# Changing a minibinder against a Methanocella sensor kinase

The starting design is a 67-residue minibinder of three helices, with no reliably predicted position on its target, a PAS sensor signal transduction histidine kinase from Methanocella. Nothing here is measured in a lab: structures and outcomes alike are computed.

The target, possibly a single domain of the kinase: MVIMQVQQGQKPADEFGKCIEFLLEAVEGSYQPFIIADAAGIIKGCNGAFARLVGYAKEELVSKRVEDLTPPEWRRQESGIIAGQVRSGMPAIYRKEYVRKDGTRVPVEVFDRVAFDKDGRPMYFYAFITDLSEKR

The starting binder: MSEEVKELLERAKSRLADVFDRFHDSPELRALADDVIQFMMDLVRRDPEGGERIIREFDRQLDRFLQ

In silico complex, binder last:
């Protein structure tokens, strides 16, 4: 009789990374702009629709802060909304603007969700972005 | 939501659970799986044609783990 020995394999962080990769691959083909940022607001990934919306190549966006794409007059309001999400654990829907690479602005609606670690700290923020400038 | 899209989403949800059963199951990974499913539901609502395509692509990517 063969005795199977099972060992605990991967760290939880590695599993989160795999899920994030799946999520980013799943949204790559969507026309819906999507972005993921870490708890410090550093962009960890986005799809092509988001990159086109803000006029950057995707590789230019990784390591930028979401704040770097946000006009100053919106930053304080957005920080308050994010703090509310961290306290409540609930998603938020709100309007703001992004600043494109060429300096022009695009009005958007943001649907933002927060993912927490086991200690209740924010780990990632996921956002769907709707471009409000296109009216057809 | 069309019945076809609902069936695709349920399939992806079931298969995502199978993938997580093969890895170390944890409350954190289960919460992330729920977030992924909720994300796809939200996406289909906002971009129905794109959402169906993305659910199919996501389901196909799960093959890498389920063989």
């Amino acid at each position: 009789m063969v005795i199977m020995q099972v060992q605990q394999g991967q760290k939880p962080a590695d599993e989160f990374g795999k899920c994030i990769e799946f999520l980013l691959e799943a949204v790559e083909g969507s026309y819906q702009p999507f972005i993921i940022a870490d708890a410090a607001g550093i962009i960890k990934g986005c799809n092509g629709a988001f990159a086109r919306l803000v006029g950057y190549a995707k590789e230019e966006l990784v390591s930028k802060r979401v704040e770097d794409l946000t006009p100053p007059e919106w930053r304080r309001q957005e920080s308050g909304i994010i703090a509310g999400q961290v306290r409540s654990g609930m998603p938020a829907i709100y309007r703001k603007e992004y600043v494109r690479k060429d300096g022009t602005r695009v009005p958007v609606e943001v649907f933002d969700r927060v993912a927490f670690d086991k200690d209740g700290r924010p780990m990632y923020f996921y956002a769907f972005i709707t471009d409000l400038s296109e009216k057809r | 939501m069309s019945e076809e899209v609902k069936e695709l989403l349920e399939r992806a949800k079931s298969r995502l659970a199978d993938v997580f059963d093969r890895f170390h199951d944890s409350p954190e990974l289960r919460a992330l799986a729920d977030d992924v499913i909720q994300f796809m539901m939200d996406l289909v609502r906002r971009d129905p044609e794109g959402g169906e395509r993305i659910i199919r692509e996501f389901d196909r990517q799960l093959d890498r783990f389920l063989q």

Each mutant is made from the running best and compared with it. All changes are in the binder.

## 1. Leu32Glu + Ile54Leu

Does Leu32Glu + Ile54Leu leave binding unchanged?

No, predicted binding goes down. Helix 2 trades a hydrophobic side chain for an acid, and helix 3 gets a differently branched hydrophobe. Neither design can be placed reliably on the target, so contacts cannot explain the drop. The starting design remains the running best.

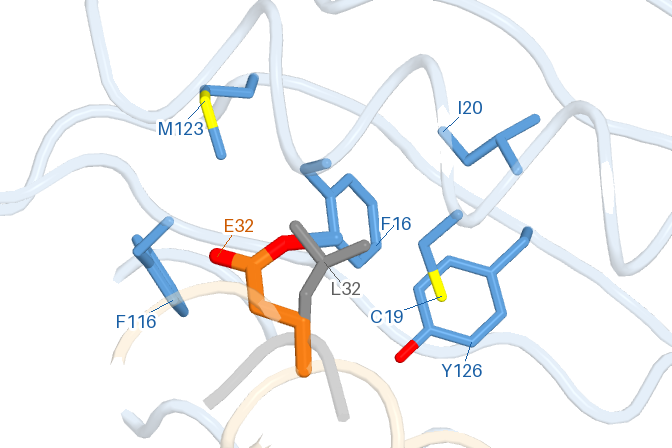
Leu32Glu, with the old side chain gray, the new one orange, and target residues including Phe16, Cys19 and Met123 blue. Only one of the repeated predictions is pictured each time, with dashes for its possible hydrogen bonds; the description keeps to bonds found in a majority of the models.

## 2. Arg46Ser + Phe65Trp

Does Arg46Ser + Phe65Trp match, exceed or fall short of the running best?

It exceeds it in predicted binding, and the binder now takes up a definite position. Ser46, on helix 2, rests against the target's Gln32 and Phe128, while Trp65, on helix 3, meets the target's Lys18 and Cys19. Removing a long, charged arginine may let helix 2 settle, or the larger aromatic ring may add useful surface. Both changes are carried forward.

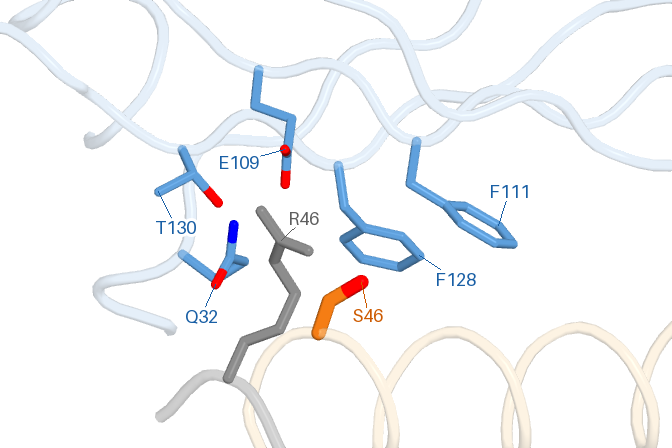
Arg46Ser, with target residues including Gln32, Phe111 and Phe128.

## 3. Phe39Trp + Asp42Tyr

Is Phe39Trp + Asp42Tyr tolerated without loss of affinity?

No, predicted affinity falls sharply. In the running best, Phe39 on helix 2 nestles among the target's Val27, Phe34, Tyr126 and Phe128. One turn along, Asp42 forms a salt bridge with target Arg113 and a hydrogen bond to target Tyr126. The mutant has no dependable placement, perhaps because larger rings crowd this patch or because the charge pair is gone.

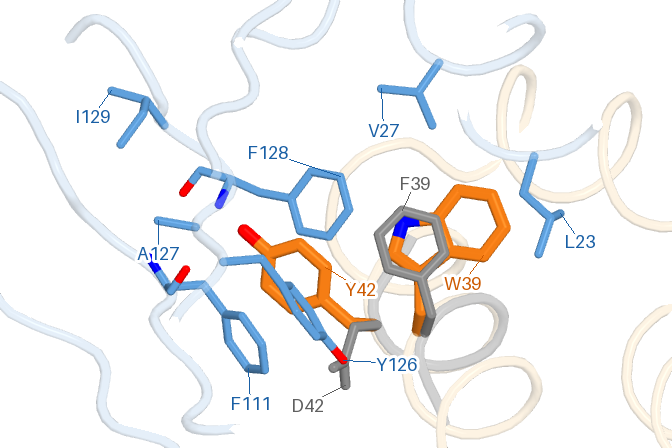
Phe39Trp + Asp42Tyr laid onto the earlier design's pose, near target Val27, Phe111, Tyr126 and Phe128.

## 4. Asp42Gln + Arg45Phe

Does the Asp42Gln + Arg45Phe mutant hold the target more tightly?

Seemingly not; its modelled grip loosens greatly, and its position becomes uncertain. Glutamine can form hydrogen bonds but lacks the charge to pair with target Arg113. The binder's Arg45, also on helix 2, had leaned on target Ile93 and Phe111, so its replacement may contribute too.

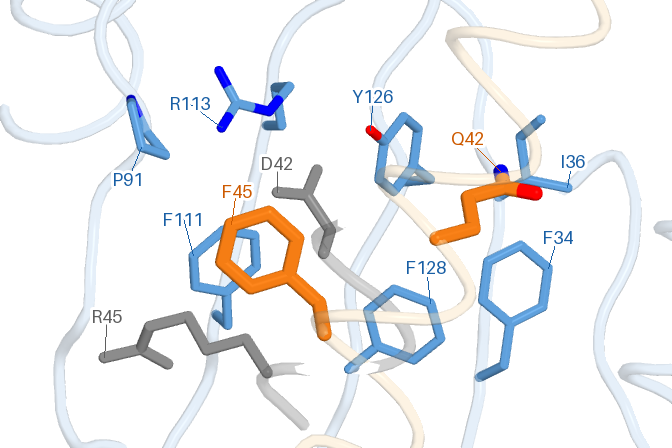
Asp42Gln + Arg45Phe overlaid on the earlier pose, near target Phe111, Arg113 and Tyr126.

## 5. Val36Lys + Phe58Ala

Is binding the same after Val36Lys + Phe58Ala?

No, computed binding drops. Val36 on helix 2 and Phe58 on helix 3 both touch target Leu23 in the running best, and Phe58 also reaches target Cys19 and Phe22. Adding a charge and removing a ring plausibly both suit this nonpolar surface poorly, and no clear binding arrangement remains.

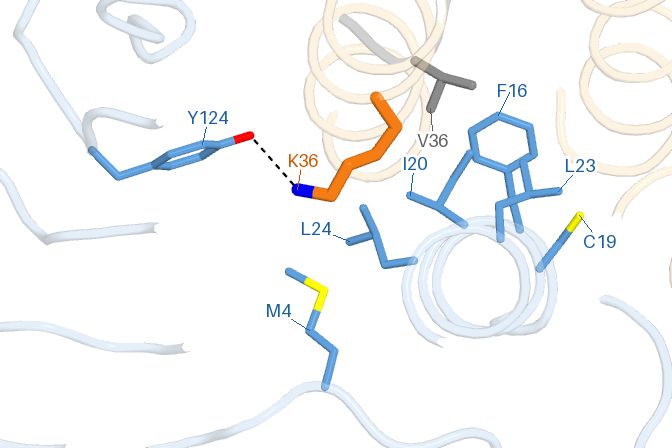
Val36Lys, with target residues including Cys19, Ile20 and Leu23.

## 6. Phe23Asn + Ile54Glu

How does Phe23Asn + Ile54Glu compare with the running best?

It falls far short in predicted binding. Before the changes, the binder's loop residue Phe23 lies against target Glu15, and its Ile54 against target Ala26. Afterward the binder finds no settled position. An acid may be costly beside a nonpolar alanine, though the lost loop ring could also matter.

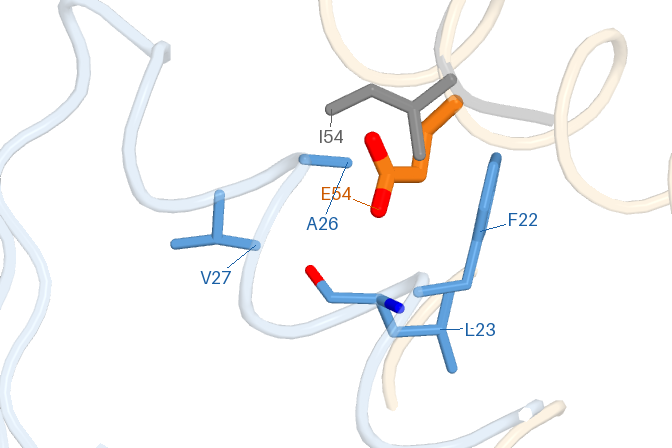
Ile54Glu superimposed on the earlier pose, with target Phe22, Leu23, Ala26 and Val27.

## 7. Phe20Met + Val36Glu

Can the binder take Phe20Met + Val36Glu without losing affinity?

No, affinity is predicted to fall. Phe20 on helix 1 had contacted target Phe16, and Val36 had contacted target Leu23; the mutant's contacts cannot be read reliably. Both a positive and a negative charge at position 36 have now accompanied a loss, suggesting a nonpolar preference, although each came with a second change.

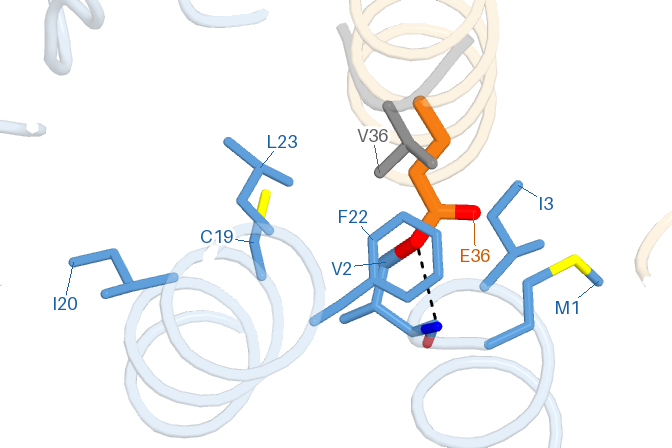
Val36Glu, with target residues including Cys19, Phe22 and Leu23.

## 8. Phe23Leu + Glu57Met

Does Phe23Leu + Glu57Met tighten the binder's hold?

Seemingly not; its predicted grip stays similar. The binder's Leu23 keeps the loop's contact with target Glu15, and Met57 on helix 3 meets target Phe22 as the glutamate did. Binder Ile54 newly reaches target Val27, and binder Gln61 reaches target Phe22, but these extra contacts bring no clear benefit. Neither change is kept.

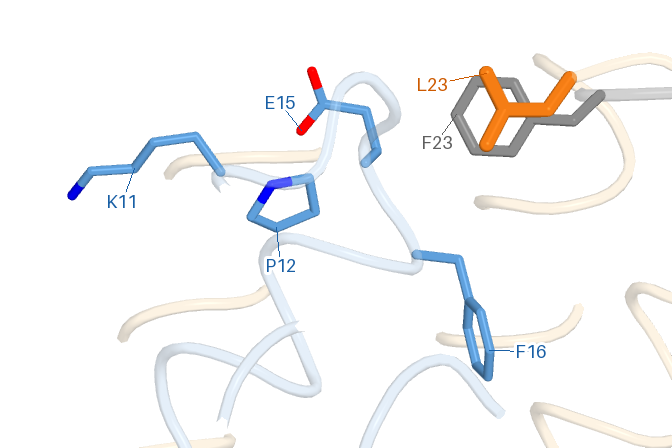
Phe23Leu, with target Lys11, Pro12, Glu15 and Phe16.

## 9. Phe39Tyr + Asp42Ser

Does Phe39Tyr + Asp42Ser leave binding as it is?

No, predicted binding drops steeply, and the binder loses its defined position. Tyrosine brings a hydroxyl to the largely hydrophobic patch around target Val27 and Phe34, where it may lack a partner. Serine is short and neutral, so it cannot replace the salt bridge to target Arg113. Either could be responsible.

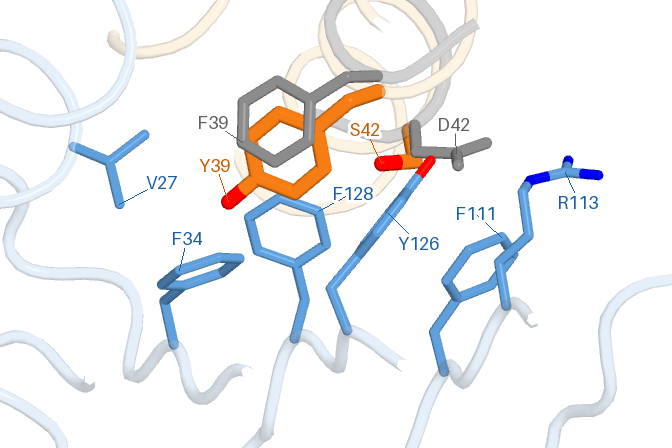
Phe39Tyr + Asp42Ser laid onto the earlier pose, near target Val27, Phe34, Arg113 and Tyr126.

## 10. Glu28Ser + Phe39Leu

Does Glu28Ser + Phe39Leu equal, surpass or trail the running best?

It trails in computed binding, with no trustworthy placement. Glu28, near the start of helix 2, had only grazed target Lys118, which makes the well-surrounded Phe39 the likelier source of the loss. Leucine is still hydrophobic, but may fit the target's aromatic patch less well than a flat ring.

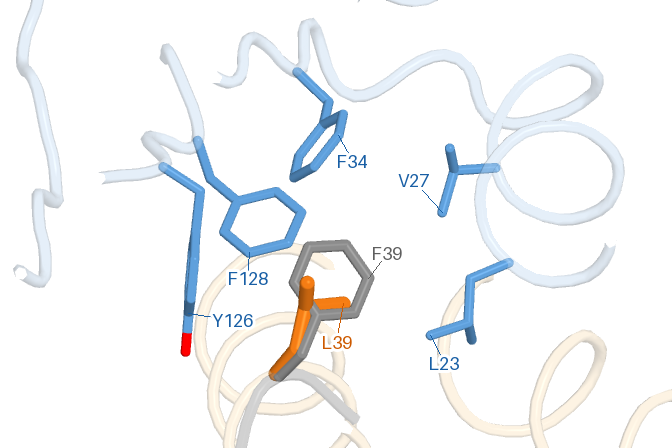
Phe39Leu, with target Leu23, Val27, Phe34, Tyr126 and Phe128.

## 11. Glu28Asp + Asp42Asn

Is Glu28Asp + Asp42Asn tolerated?

No, much of the predicted affinity is lost, along with a definite position. Position 28, which had brushed target Lys118, keeps its charge, while position 42 keeps roughly its shape but turns neutral. This points to the salt bridge with target Arg113 as important, although the two changes are not separated.

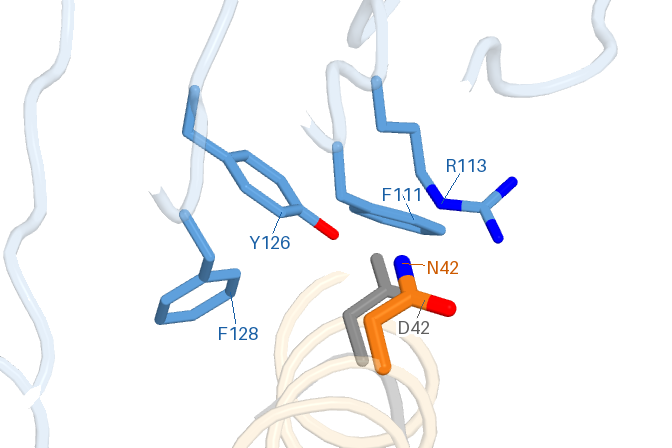
Asp42Asn overlaid on the earlier pose, with target Phe111, Arg113, Tyr126 and Phe128.

## 12. Asp42Gly + Arg45Tyr

Does the Asp42Gly + Arg45Tyr mutant grip more firmly?

Seemingly not; its modelled hold is far weaker and its placement unclear. Glycine removes the side chain that bonded to target Arg113 and Tyr126, and it may destabilize helix 2. Any separate effect of tyrosine, where arginine had met target Ile93 and Phe111, is unknown.

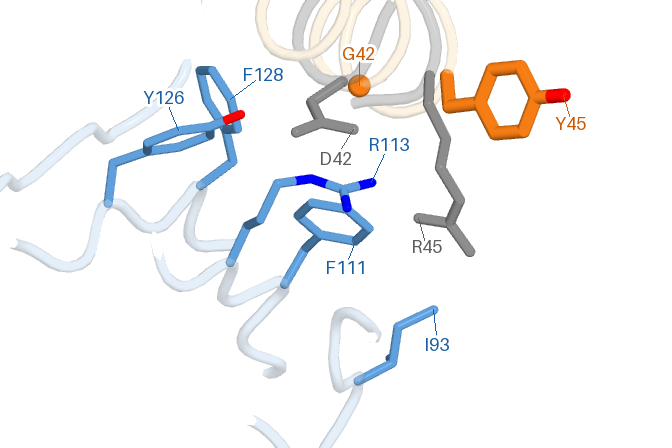
Asp42Gly + Arg45Tyr superimposed on the earlier pose, near target Ile93, Phe111 and Arg113.

## 13. Glu28Tyr + Asp42Met

Does binding stay level with Glu28Tyr + Asp42Met?

No, predicted binding goes down, though less than in the preceding mutants at position 42. Methionine cannot form the salt bridge, but might recover some packing against target Phe111 and Phe128. Tyr28 could also soften the loss; with no reliable placement, both ideas are conjecture. The Arg46Ser + Phe65Trp mutant remains the running best.

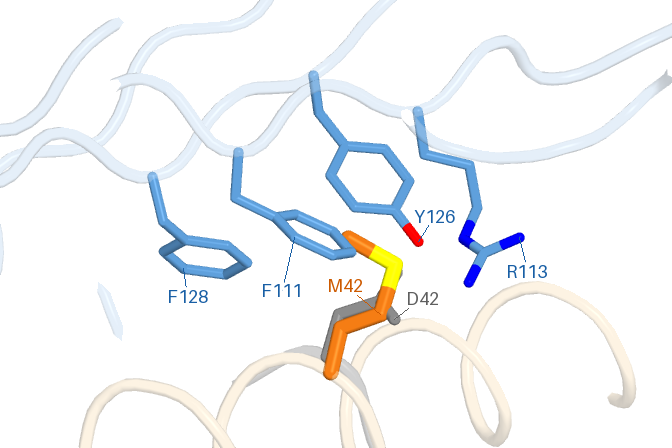
Asp42Met laid onto the earlier pose, with target Phe111, Arg113, Tyr126 and Phe128.

## 14. Ser46His + Ile54Ala

Does Ser46His + Ile54Ala match, exceed or fall short of the running best?

It far exceeds it in predicted binding. His46 keeps serine's contacts with target Gln32 and Phe128 and adds Phe111, while Ala54 only skims target Phe22 and Ala26. The binder shifts, bringing its Pro27 and Ala31 against target Lys118, as its Phe23, Phe39 and Arg45 leave target Glu15, Phe128 and Phe111, respectively.

Histidine's polar ring may suit a site that mixes an amide with aromatics, and the smaller alanine may allow the shift. Both changes are carried forward.

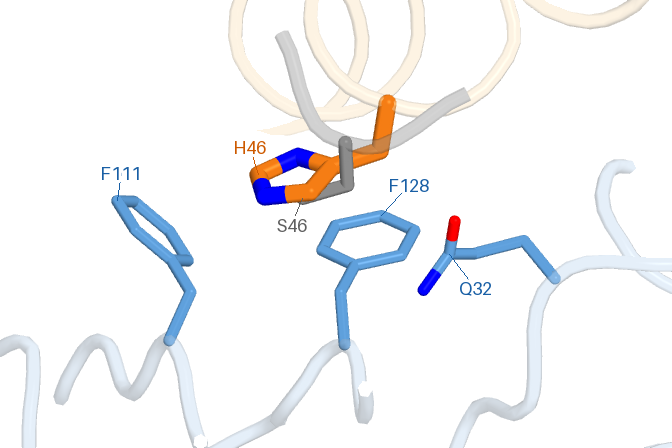
Ser46His, with target Gln32, Phe111 and Phe128.

## 15. His46Leu + Ala54Ile

Is affinity preserved with His46Leu + Ala54Ile?

No, computed affinity falls a long way. Leu46 still meets target Phe111 and Phe128 but misses Gln32, and Ile54 again presses on target Ala26. The binder moves: its Phe39 and Trp65 pick up target Phe128 and Lys18, respectively, but its Pro27, Glu28 and Ala31 all leave target Lys118. Lost polarity at 46, restored bulk at 54, or both may explain the result. Neither change is kept.

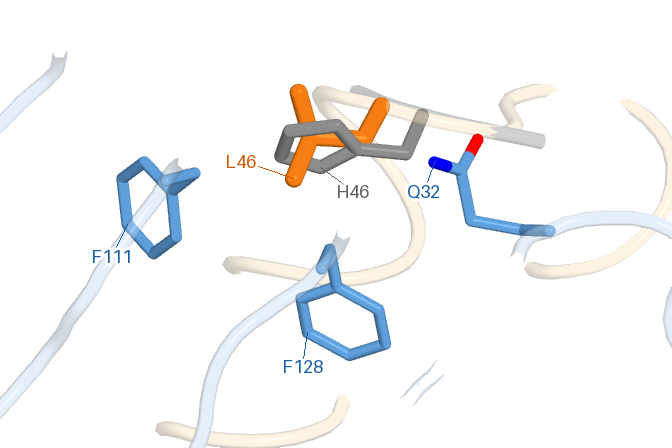
His46Leu, with target Gln32, Phe111 and Phe128.

## 16. Asp35Met + Arg45His

Does the Asp35Met + Arg45His mutant hold the target more tightly?

Seemingly yes; its predicted grip improves. On helix 2, Met35 keeps aspartate's contact with target Ala115 and extends to Tyr124, while position 45 has no steady contact before or after. The binder shifts, its Phe39 regaining target Phe128 and its Ala31 leaving target Lys118. A longer, nonpolar side chain at 35 is a plausible reason for the gain, though His45 may act indirectly. Both changes are kept.

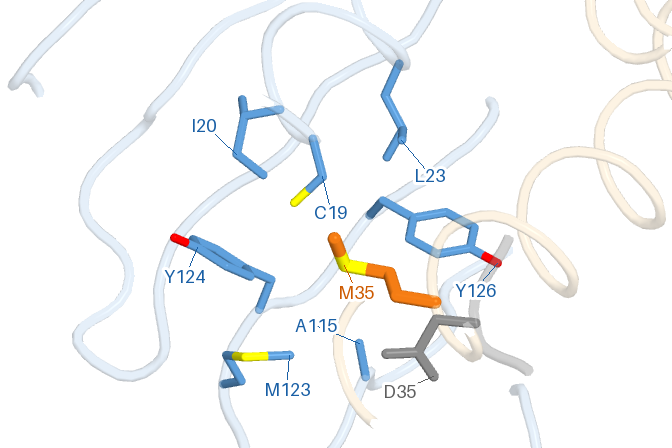
Asp35Met, with target residues including Ala115, Met123 and Tyr124.

## The resulting design and what the target favors

The overall best is mutant 16, predicted to bind far better than the start, with a confidently modelled interface. It carries Asp35Met + Arg45His + Arg46His + Ile54Ala + Phe65Trp.

Its sequence: MSEEVKELLERAKSRLADVFDRFHDSPELRALADMVIQFMMDLVHHDPEGGERAIREFDRQLDRWLQ

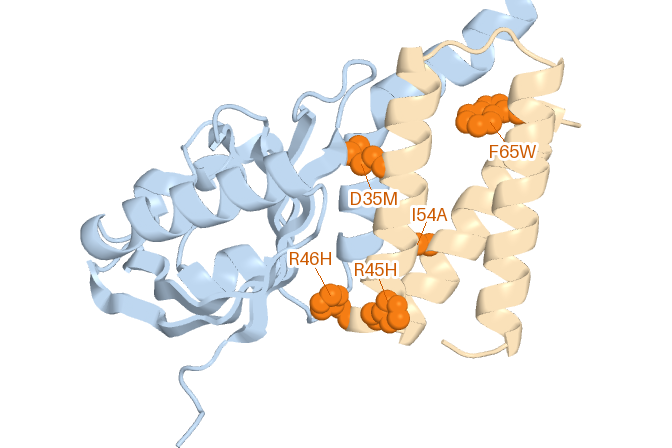
The whole final complex, with the target pale blue, the binder pale orange, and side chains that differ from the start as orange spheres.

Because changes came in pairs, preferences at single positions are inferences. The predictions favor an interface carried by binder helix 2, with phenylalanine at 39 in the patch around target Val27, Phe34, Tyr126 and Phe128, and aspartate at 42 bonded to target Arg113 and Tyr126. Histidine at 46, against target Gln32, Phe111 and Phe128, is favored together with a small alanine at 54.

Around this center, the predictions favor nonpolar binder side chains: Leu32 against target Phe16, Met35 against target Tyr124, and Val36 and Phe58 against target Phe22. They argue against removing the acid at 42, resizing or adding a hydroxyl to the side chain at 39, placing charges at 32, 36 or 54, and combining leucine at 46 with isoleucine at 54.